Scientist: A glutamate on one of the target's helices sits among the nanobody's CDR1 and CDR2 residues. The target is a 4'-phosphopantetheinyl transferase domain-containing protein from Oscillospiraceae.

Its sequence is: MQNTVWLACTDRRDLSAAARELLAHALALATPPALVYGAHGKPELEQGGLRISLSHTRGAVACAVSAFPVGVDVEPLGRKVRDWKRLAERYYTPEERSCIDSPEQFLEVWTRKEAYLKRDGRGLSLPLGQINTLSIPGISTRVVNGFVVSLCGEPAEFSLVACRLEQFKKQDGENETTQRGLCYVGRTGPALEDGKRGVERL

The starting nanobody is: EVQLVESGGGVVQPGGSLRLSCVASRITVSDNYMAWYRQTPGNQRDWLATIKLLGRAGYADSVKGRFTVSRDNAKNTVYLQMNSLRPEDTALYYCRDPDNNYWGQGTLVTVSS

How do the two meet?

Colleague: Every structure and outcome here is computed, and none comes from a binding measurement. Numbering runs sequentially along each chain, with no antibody scheme. That glutamate is Glu108, and it accepts hydrogen bonds from the binder's Tyr33 and from the backbone of binder Leu53 and Leu54. Nearby, the binder's Tyr37, Trp47 and Thr50 meet a target loop at Leu134 and Ser135. Each trial edits the best design so far, which we call the template.

Scientist: What does L53S do in CDR2?

Colleague: Predicted affinity is much lower. Leu53 lies against target Thr141, Arg142 and Val143 while its backbone bonds to Glu108. With serine, the binder adopts a different pose, and the new residue hydrogen-bonds to target Asp14. Serine is probably too small and polar to cover the original strand surface.

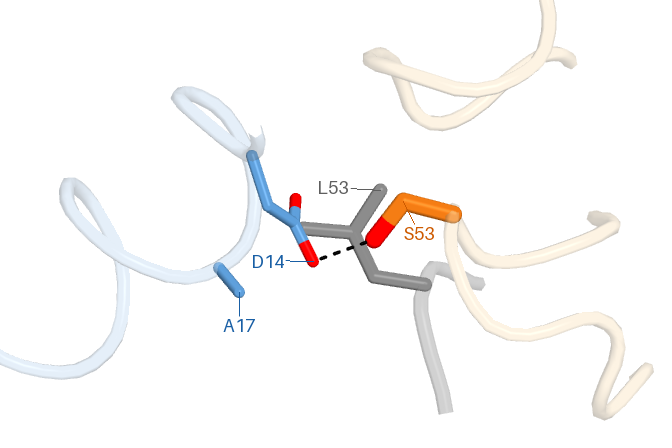
L53S near target Asp14 and Ala17, with the old binder laid onto the new pose, the old side chain gray, the new one orange and target residues blue. Here and below, any dashes link polar atoms that lie close in one sampled model; only those that persist from model to model count as bonds in the text.

Scientist: And L54E, next door?

Colleague: It also gives far lower predicted affinity. Leu54 touches target Glu104, Glu108 and Val143, whereas the variant has no reliable placement. Bringing a carboxylate up to those glutamates would be expected to cause repulsion.

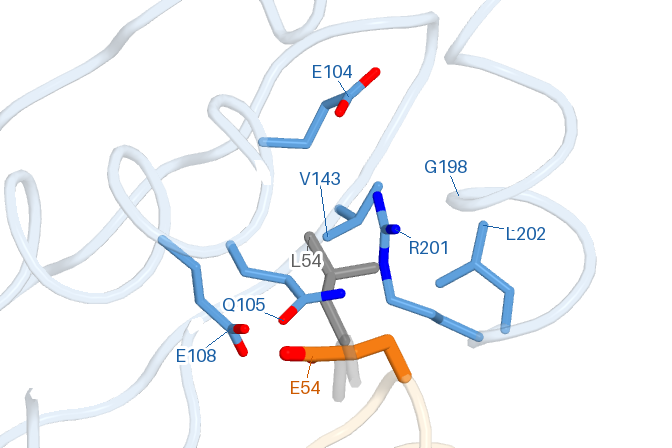
L54E laid onto the earlier pose, near target Glu104, Gln105, Glu108 and Val143.

Scientist: What about G55Y/A57Y, further along CDR2?

Colleague: Predicted affinity falls steeply. Gly55 only grazes target Gln105, as Ala57 does target Cys99, and with the tyrosines the binding geometry becomes uncertain. The rings may crowd the interface, or the turn may need glycine's flexibility, but this trial cannot separate the edits.

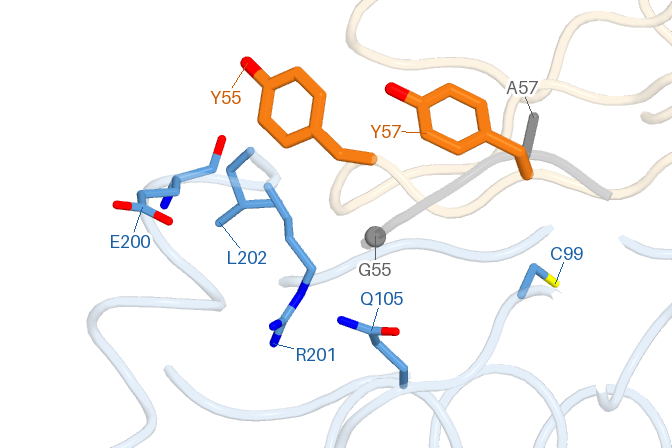
G55Y/A57Y laid onto the earlier pose, near target Cys99 and Gln105.

Scientist: How does L54F fare?

Colleague: Its predicted affinity is much lower. Leucine's fit against target Glu104, Glu108 and Val143 gives way to an unsettled complex. Since both glutamate and hydrophobic phenylalanine do poorly here, leucine's size and shape probably matter as well as its lack of charge.

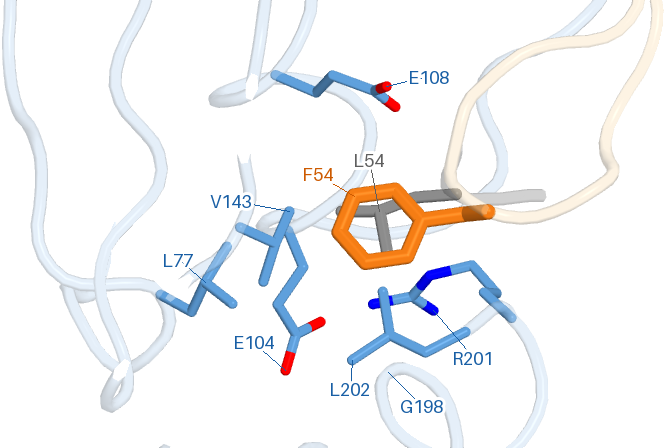
L54F laid onto the earlier pose, beside target Glu104, Glu108 and Val143.

Scientist: What happens with K52I, also in CDR2?

Colleague: Predicted affinity is higher, and this becomes the template. Lys52 hydrogen-bonds to the backbone of target Cys99 and touches Cys99, Glu108 and Leu134. Isoleucine gives up that bond and nestles against Cys99, Gln105 and Glu108, perhaps filling the space without the cost of burying a charge. Elsewhere, binder Leu53 gains packing against target Glu108, the backbone of binder Tyr59 bonds to target Ser98, and binder Asp61 no longer sits close to the like charge of target Glu95.

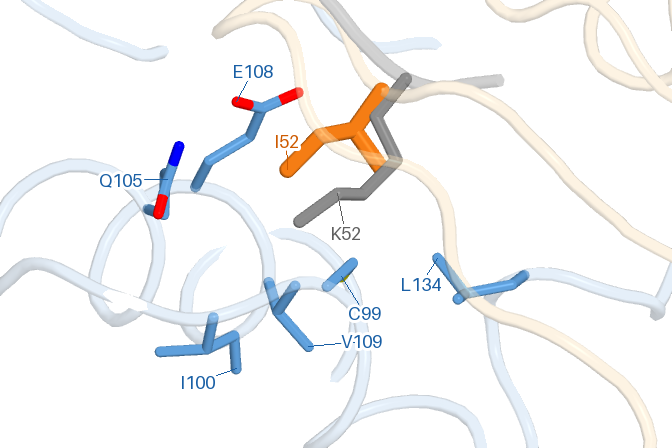
K52I among target Cys99, Gln105, Glu108 and Leu134.

Scientist: Turning to CDR3, what does D99L do?

Colleague: It lowers predicted affinity. In the new template, Asp99 forms a salt bridge with target Arg112, bonds to the backbone of Thr141 and touches Ile139 and Ser140. Leucine keeps only the Ser140 contact, which suggests that the polar interactions are worth more than added hydrophobic surface.

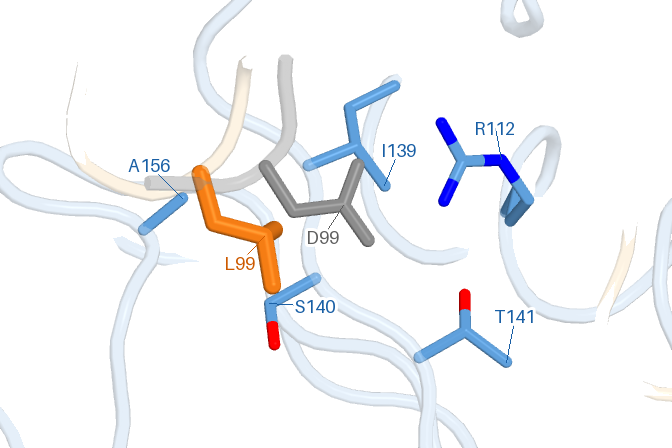
D99L beside target Arg112, Ile139, Ser140 and Thr141.

Scientist: And D99Y at the same position?

Colleague: Again, predicted affinity is lower. Tyrosine reaches target Ser140, Ala156 and Glu157, but the Arg112 salt bridge and Thr141 bond are gone, as is the bond from binder Tyr59 to target Ser98. Both replacements point to a preference for a carboxylate here.

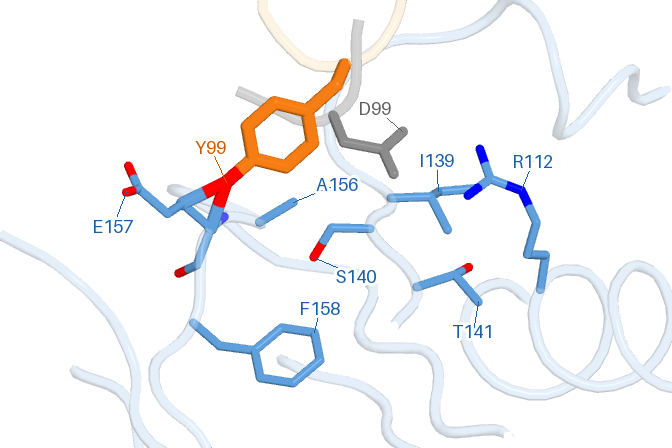
D99Y with target Arg112, Ser140, Ala156 and Glu157.

Scientist: What comes of L53F/Y102F, spanning CDR2 and CDR3?

Colleague: A large drop in predicted affinity. Leu53 fits against target Glu108, Thr141 and Arg142, while Tyr102 has no consistent target contact. The variant finds no dependable pose. A poorly fitting ring at binder position 53 is a plausible cause, though neither edit is tested alone.

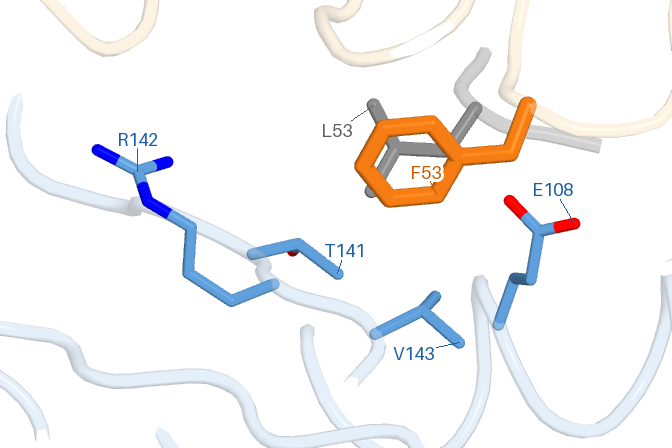
L53F beside target Glu108, Thr141, Arg142 and Val143.

Scientist: How about Y33Q in CDR1?

Colleague: Predicted affinity is lower than the template's. Tyr33 hydrogen-bonds to target Glu108 and lies against Glu108, Arg112 and Thr141. Glutamine bonds to both Glu108 and Arg112 but packs only against Arg112, and binder Tyr59 loses its bond to target Ser98. The extra hydrogen bond apparently cannot replace the ring's broad surface.

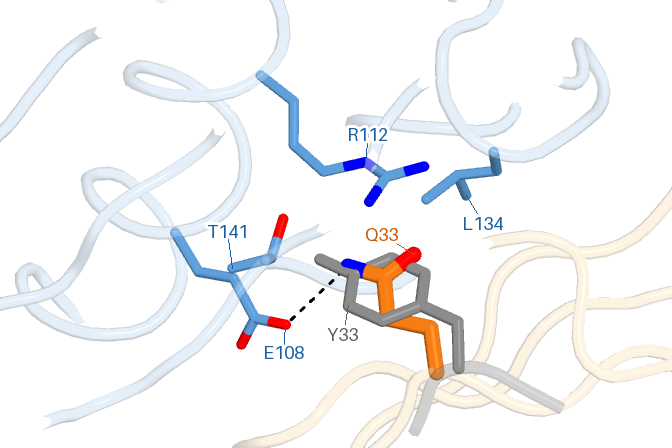
Y33Q with target Glu108, Arg112, Leu134 and Thr141.

Scientist: What does the CDR2 pair I52H/L53D give?

Colleague: Far lower predicted affinity. Ile52 and Leu53 together cover target Cys99, Gln105, Glu108, Thr141 and Arg142, and the variant cannot be placed with confidence. Aspartate may repel Glu108, and histidine may fit poorly in isoleucine's space, but their shares are unknown.

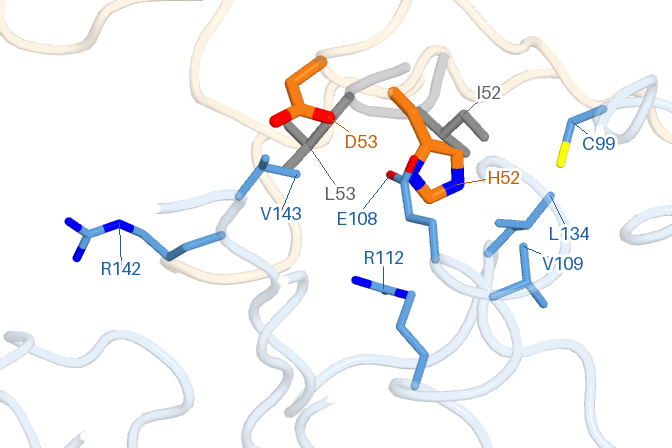
I52H/L53D laid onto the earlier pose, near target Cys99, Glu108 and Arg142.

Scientist: And L53S/P98Y, in CDR2 and CDR3?

Colleague: Predicted affinity is sharply lower. In the template, Leu53 spans target Glu108 and the neighbouring strand, while Pro98 just brushes target Pro137. No clear pose emerges for the variant. L53S alone does badly in the starting design, so it could be enough here, leaving the tyrosine's effect open.

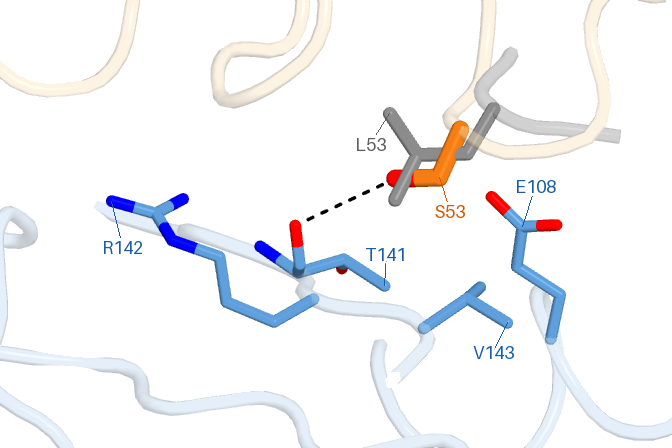
L53S with target Glu108, Thr141, Arg142 and Val143.

Scientist: What about L53R/R56Y, both in CDR2?

Colleague: This trial ends with much lower predicted affinity. Arg56 bonds to the backbone of target Ser98 and runs along Cys99, Asp101 and Gln105. Replacing it together with Leu53 leaves the docking uncertain. The pair removes a positive charge near Asp101 and a compact hydrophobic group at the target strand, and either loss could matter.

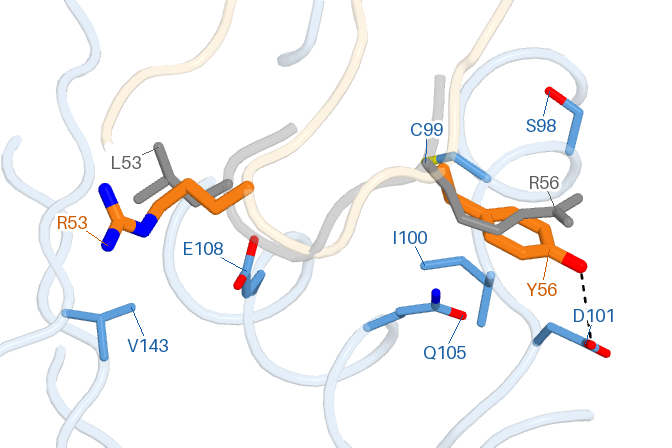
L53R/R56Y among target Ser98, Cys99, Asp101, Gln105 and Glu108.

Scientist: How does G58I turn out, in the same loop?

Colleague: Predicted affinity drops a long way. Gly58 lightly touches target Glu95, Ser98, Cys99 and Leu134, and the isoleucine variant has no convincing placement. There may be no room for a branched side chain, or the backbone may need a shape that glycine allows.

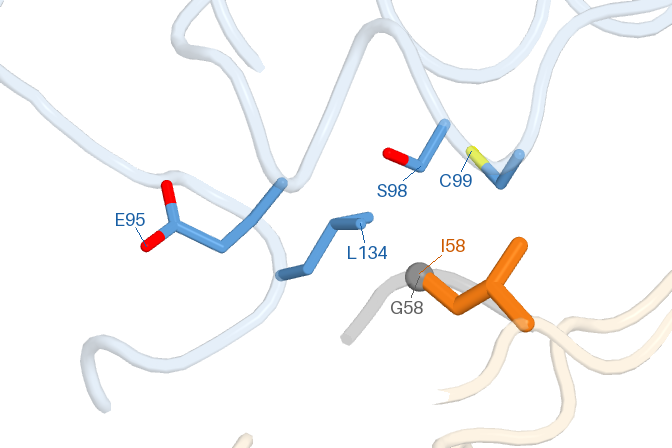
G58I near target Glu95, Ser98, Cys99 and Leu134.

Scientist: What does I52G do?

Colleague: It makes predicted affinity far lower. Glycine removes the side chain that meets target Cys99, Gln105 and Glu108, and the pose becomes unreliable, perhaps through a cavity or a looser loop. Taken with the lysine comparison, this suggests that the position favors nonpolar bulk.

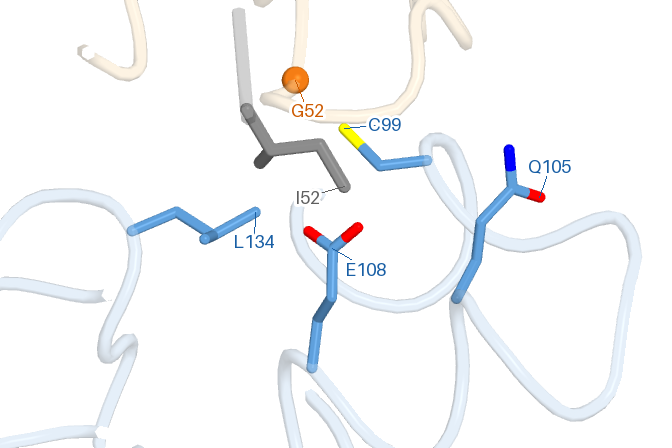
I52G beside target Cys99, Gln105, Glu108 and Leu134.

Scientist: And L53K?

Colleague: Predicted affinity is much lower. Lysine retains the backbone bond to target Glu108 and the contacts with Thr141 and Arg142, losing only the packing against Glu108. That modest change hardly explains so large a drop. Partly burying a charge may be costly, which would fit the poor showing of every design that replaces this leucine.

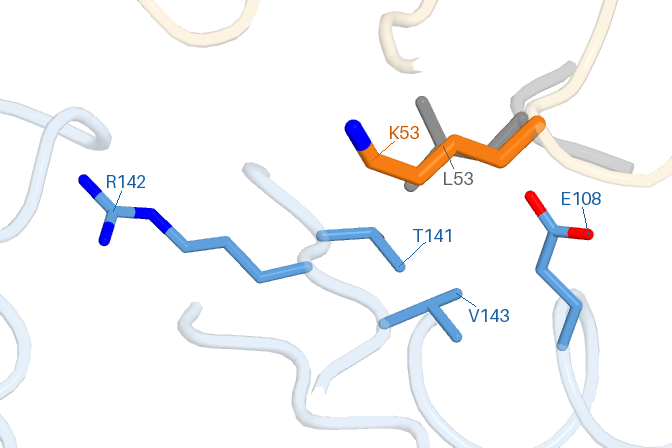
L53K next to target Glu108, Thr141, Arg142 and Val143.

Scientist: What follows from T50S/R96I, in CDR2 and CDR3?

Colleague: Markedly lower predicted affinity, by a wide margin. Serine keeps threonine's hydrogen bond to the backbone of target Leu134 but loses the packing against it. Arg96 skims target Ser135 and Pro137, whereas isoleucine makes no lasting contact. Binder Tyr59 also loses its bond to target Ser98. The missing methyl group, the missing arginine or both could be responsible.

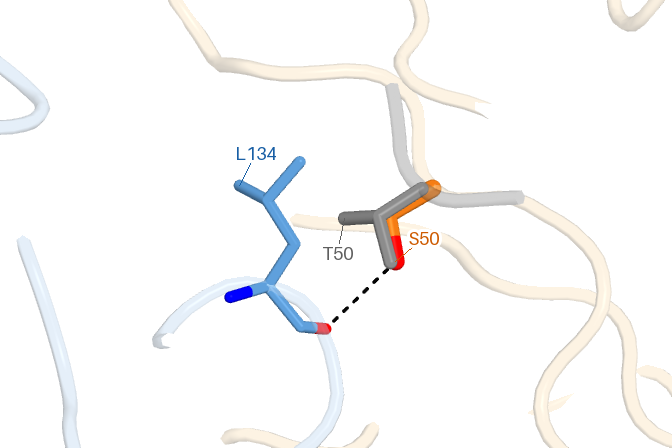
T50S beside target Leu134.

Scientist: How about Y59D, at the end of CDR2?

Colleague: Predicted affinity is essentially unchanged, so the template keeps tyrosine. Either residue bonds to target Ser98 through its backbone, and aspartate adds a side-chain bond to the same serine. That bond may gain little over the ones it would make with water.

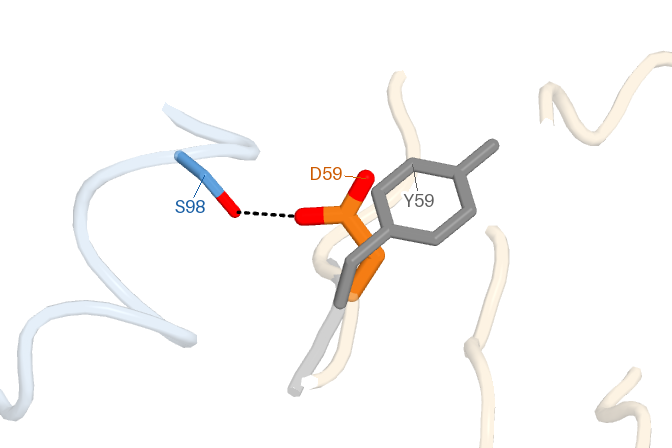
Y59D beside target Ser98.

Scientist: What does A57G/P98V do, across CDR2 and CDR3?

Colleague: It gives higher predicted affinity, and both edits enter the template. Gly57, like alanine, only grazes target Ser98 and Cys99. Val98 rests against target Ser135 and Ile136, where proline merely brushes Pro137. Binder Arg96 gains a bond to the backbone of target Ser135 as binder Tyr37 loses its own. Binder Tyr33 now reaches target Leu134, and binder Asp99 pairs backbone to backbone with target Gly138. Replacing proline may let CDR3 settle along this loop, although the gain cannot be assigned to either edit alone.

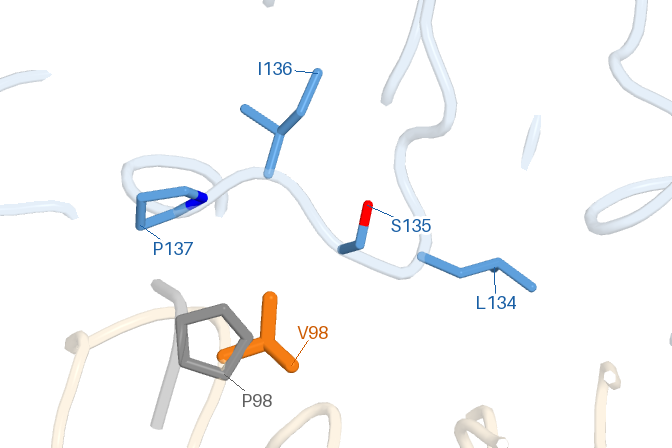
P98V along target Leu134, Ser135, Ile136 and Pro137.

Scientist: Which design is best overall?

Colleague: The one carrying K52I/A57G/P98V. Its predicted affinity is much higher than the starting design's, and its interface is modelled with confidence.

Its sequence is: EVQLVESGGGVVQPGGSLRLSCVASRITVSDNYMAWYRQTPGNQRDWLATIILLGRGGYADSVKGRFTVSRDNAKNTVYLQMNSLRPEDTALYYCRDVDNNYWGQGTLVTVSS

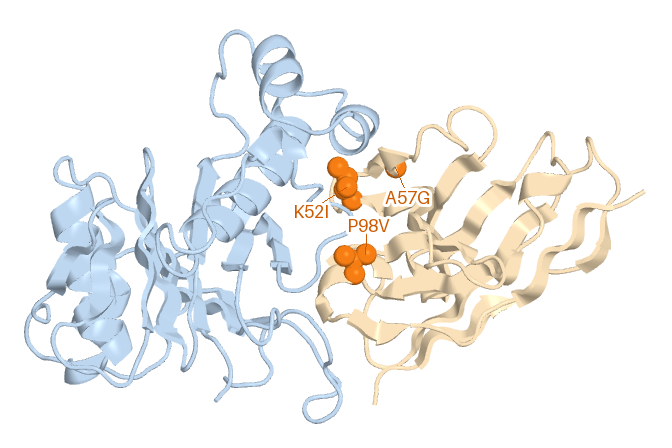
The whole final complex, with the target pale blue, the binder pale orange and the side chains changed by K52I/A57G/P98V as orange spheres.

Scientist: So what does this target want from a binder?

Colleague: The predictions favor surrounding target Glu108 with hydrogen-bond donors and well-fitted, uncharged side chains. On the binder, that means an aromatic ring with a hydroxyl at Tyr33, branched nonpolar bulk at Ile52, and leucines at 53 and 54, whose backbones bond to the glutamate.

Along the target loop from Leu134 to Gly138, the favored design uses binder Trp47, Thr50 and Val98 for packing, and Thr50, Arg96 and Asp99 for bonds to the target backbone. Its salt bridges pair binder Asp99 with target Arg112 and binder Arg56 with target Asp101. Among these positions, only the preference for Asp99 is supported by single edits.

The predictions argue against charge at binder positions 52 to 54, shrinking 52 or 53, an aromatic ring at 54, a bulky replacement for Gly58 and loss of the carboxylate at 99. Paired tyrosines at 55 and 57 are also disfavored. Position 59, which meets the target through its backbone, appears to leave more freedom in the choice of side chain.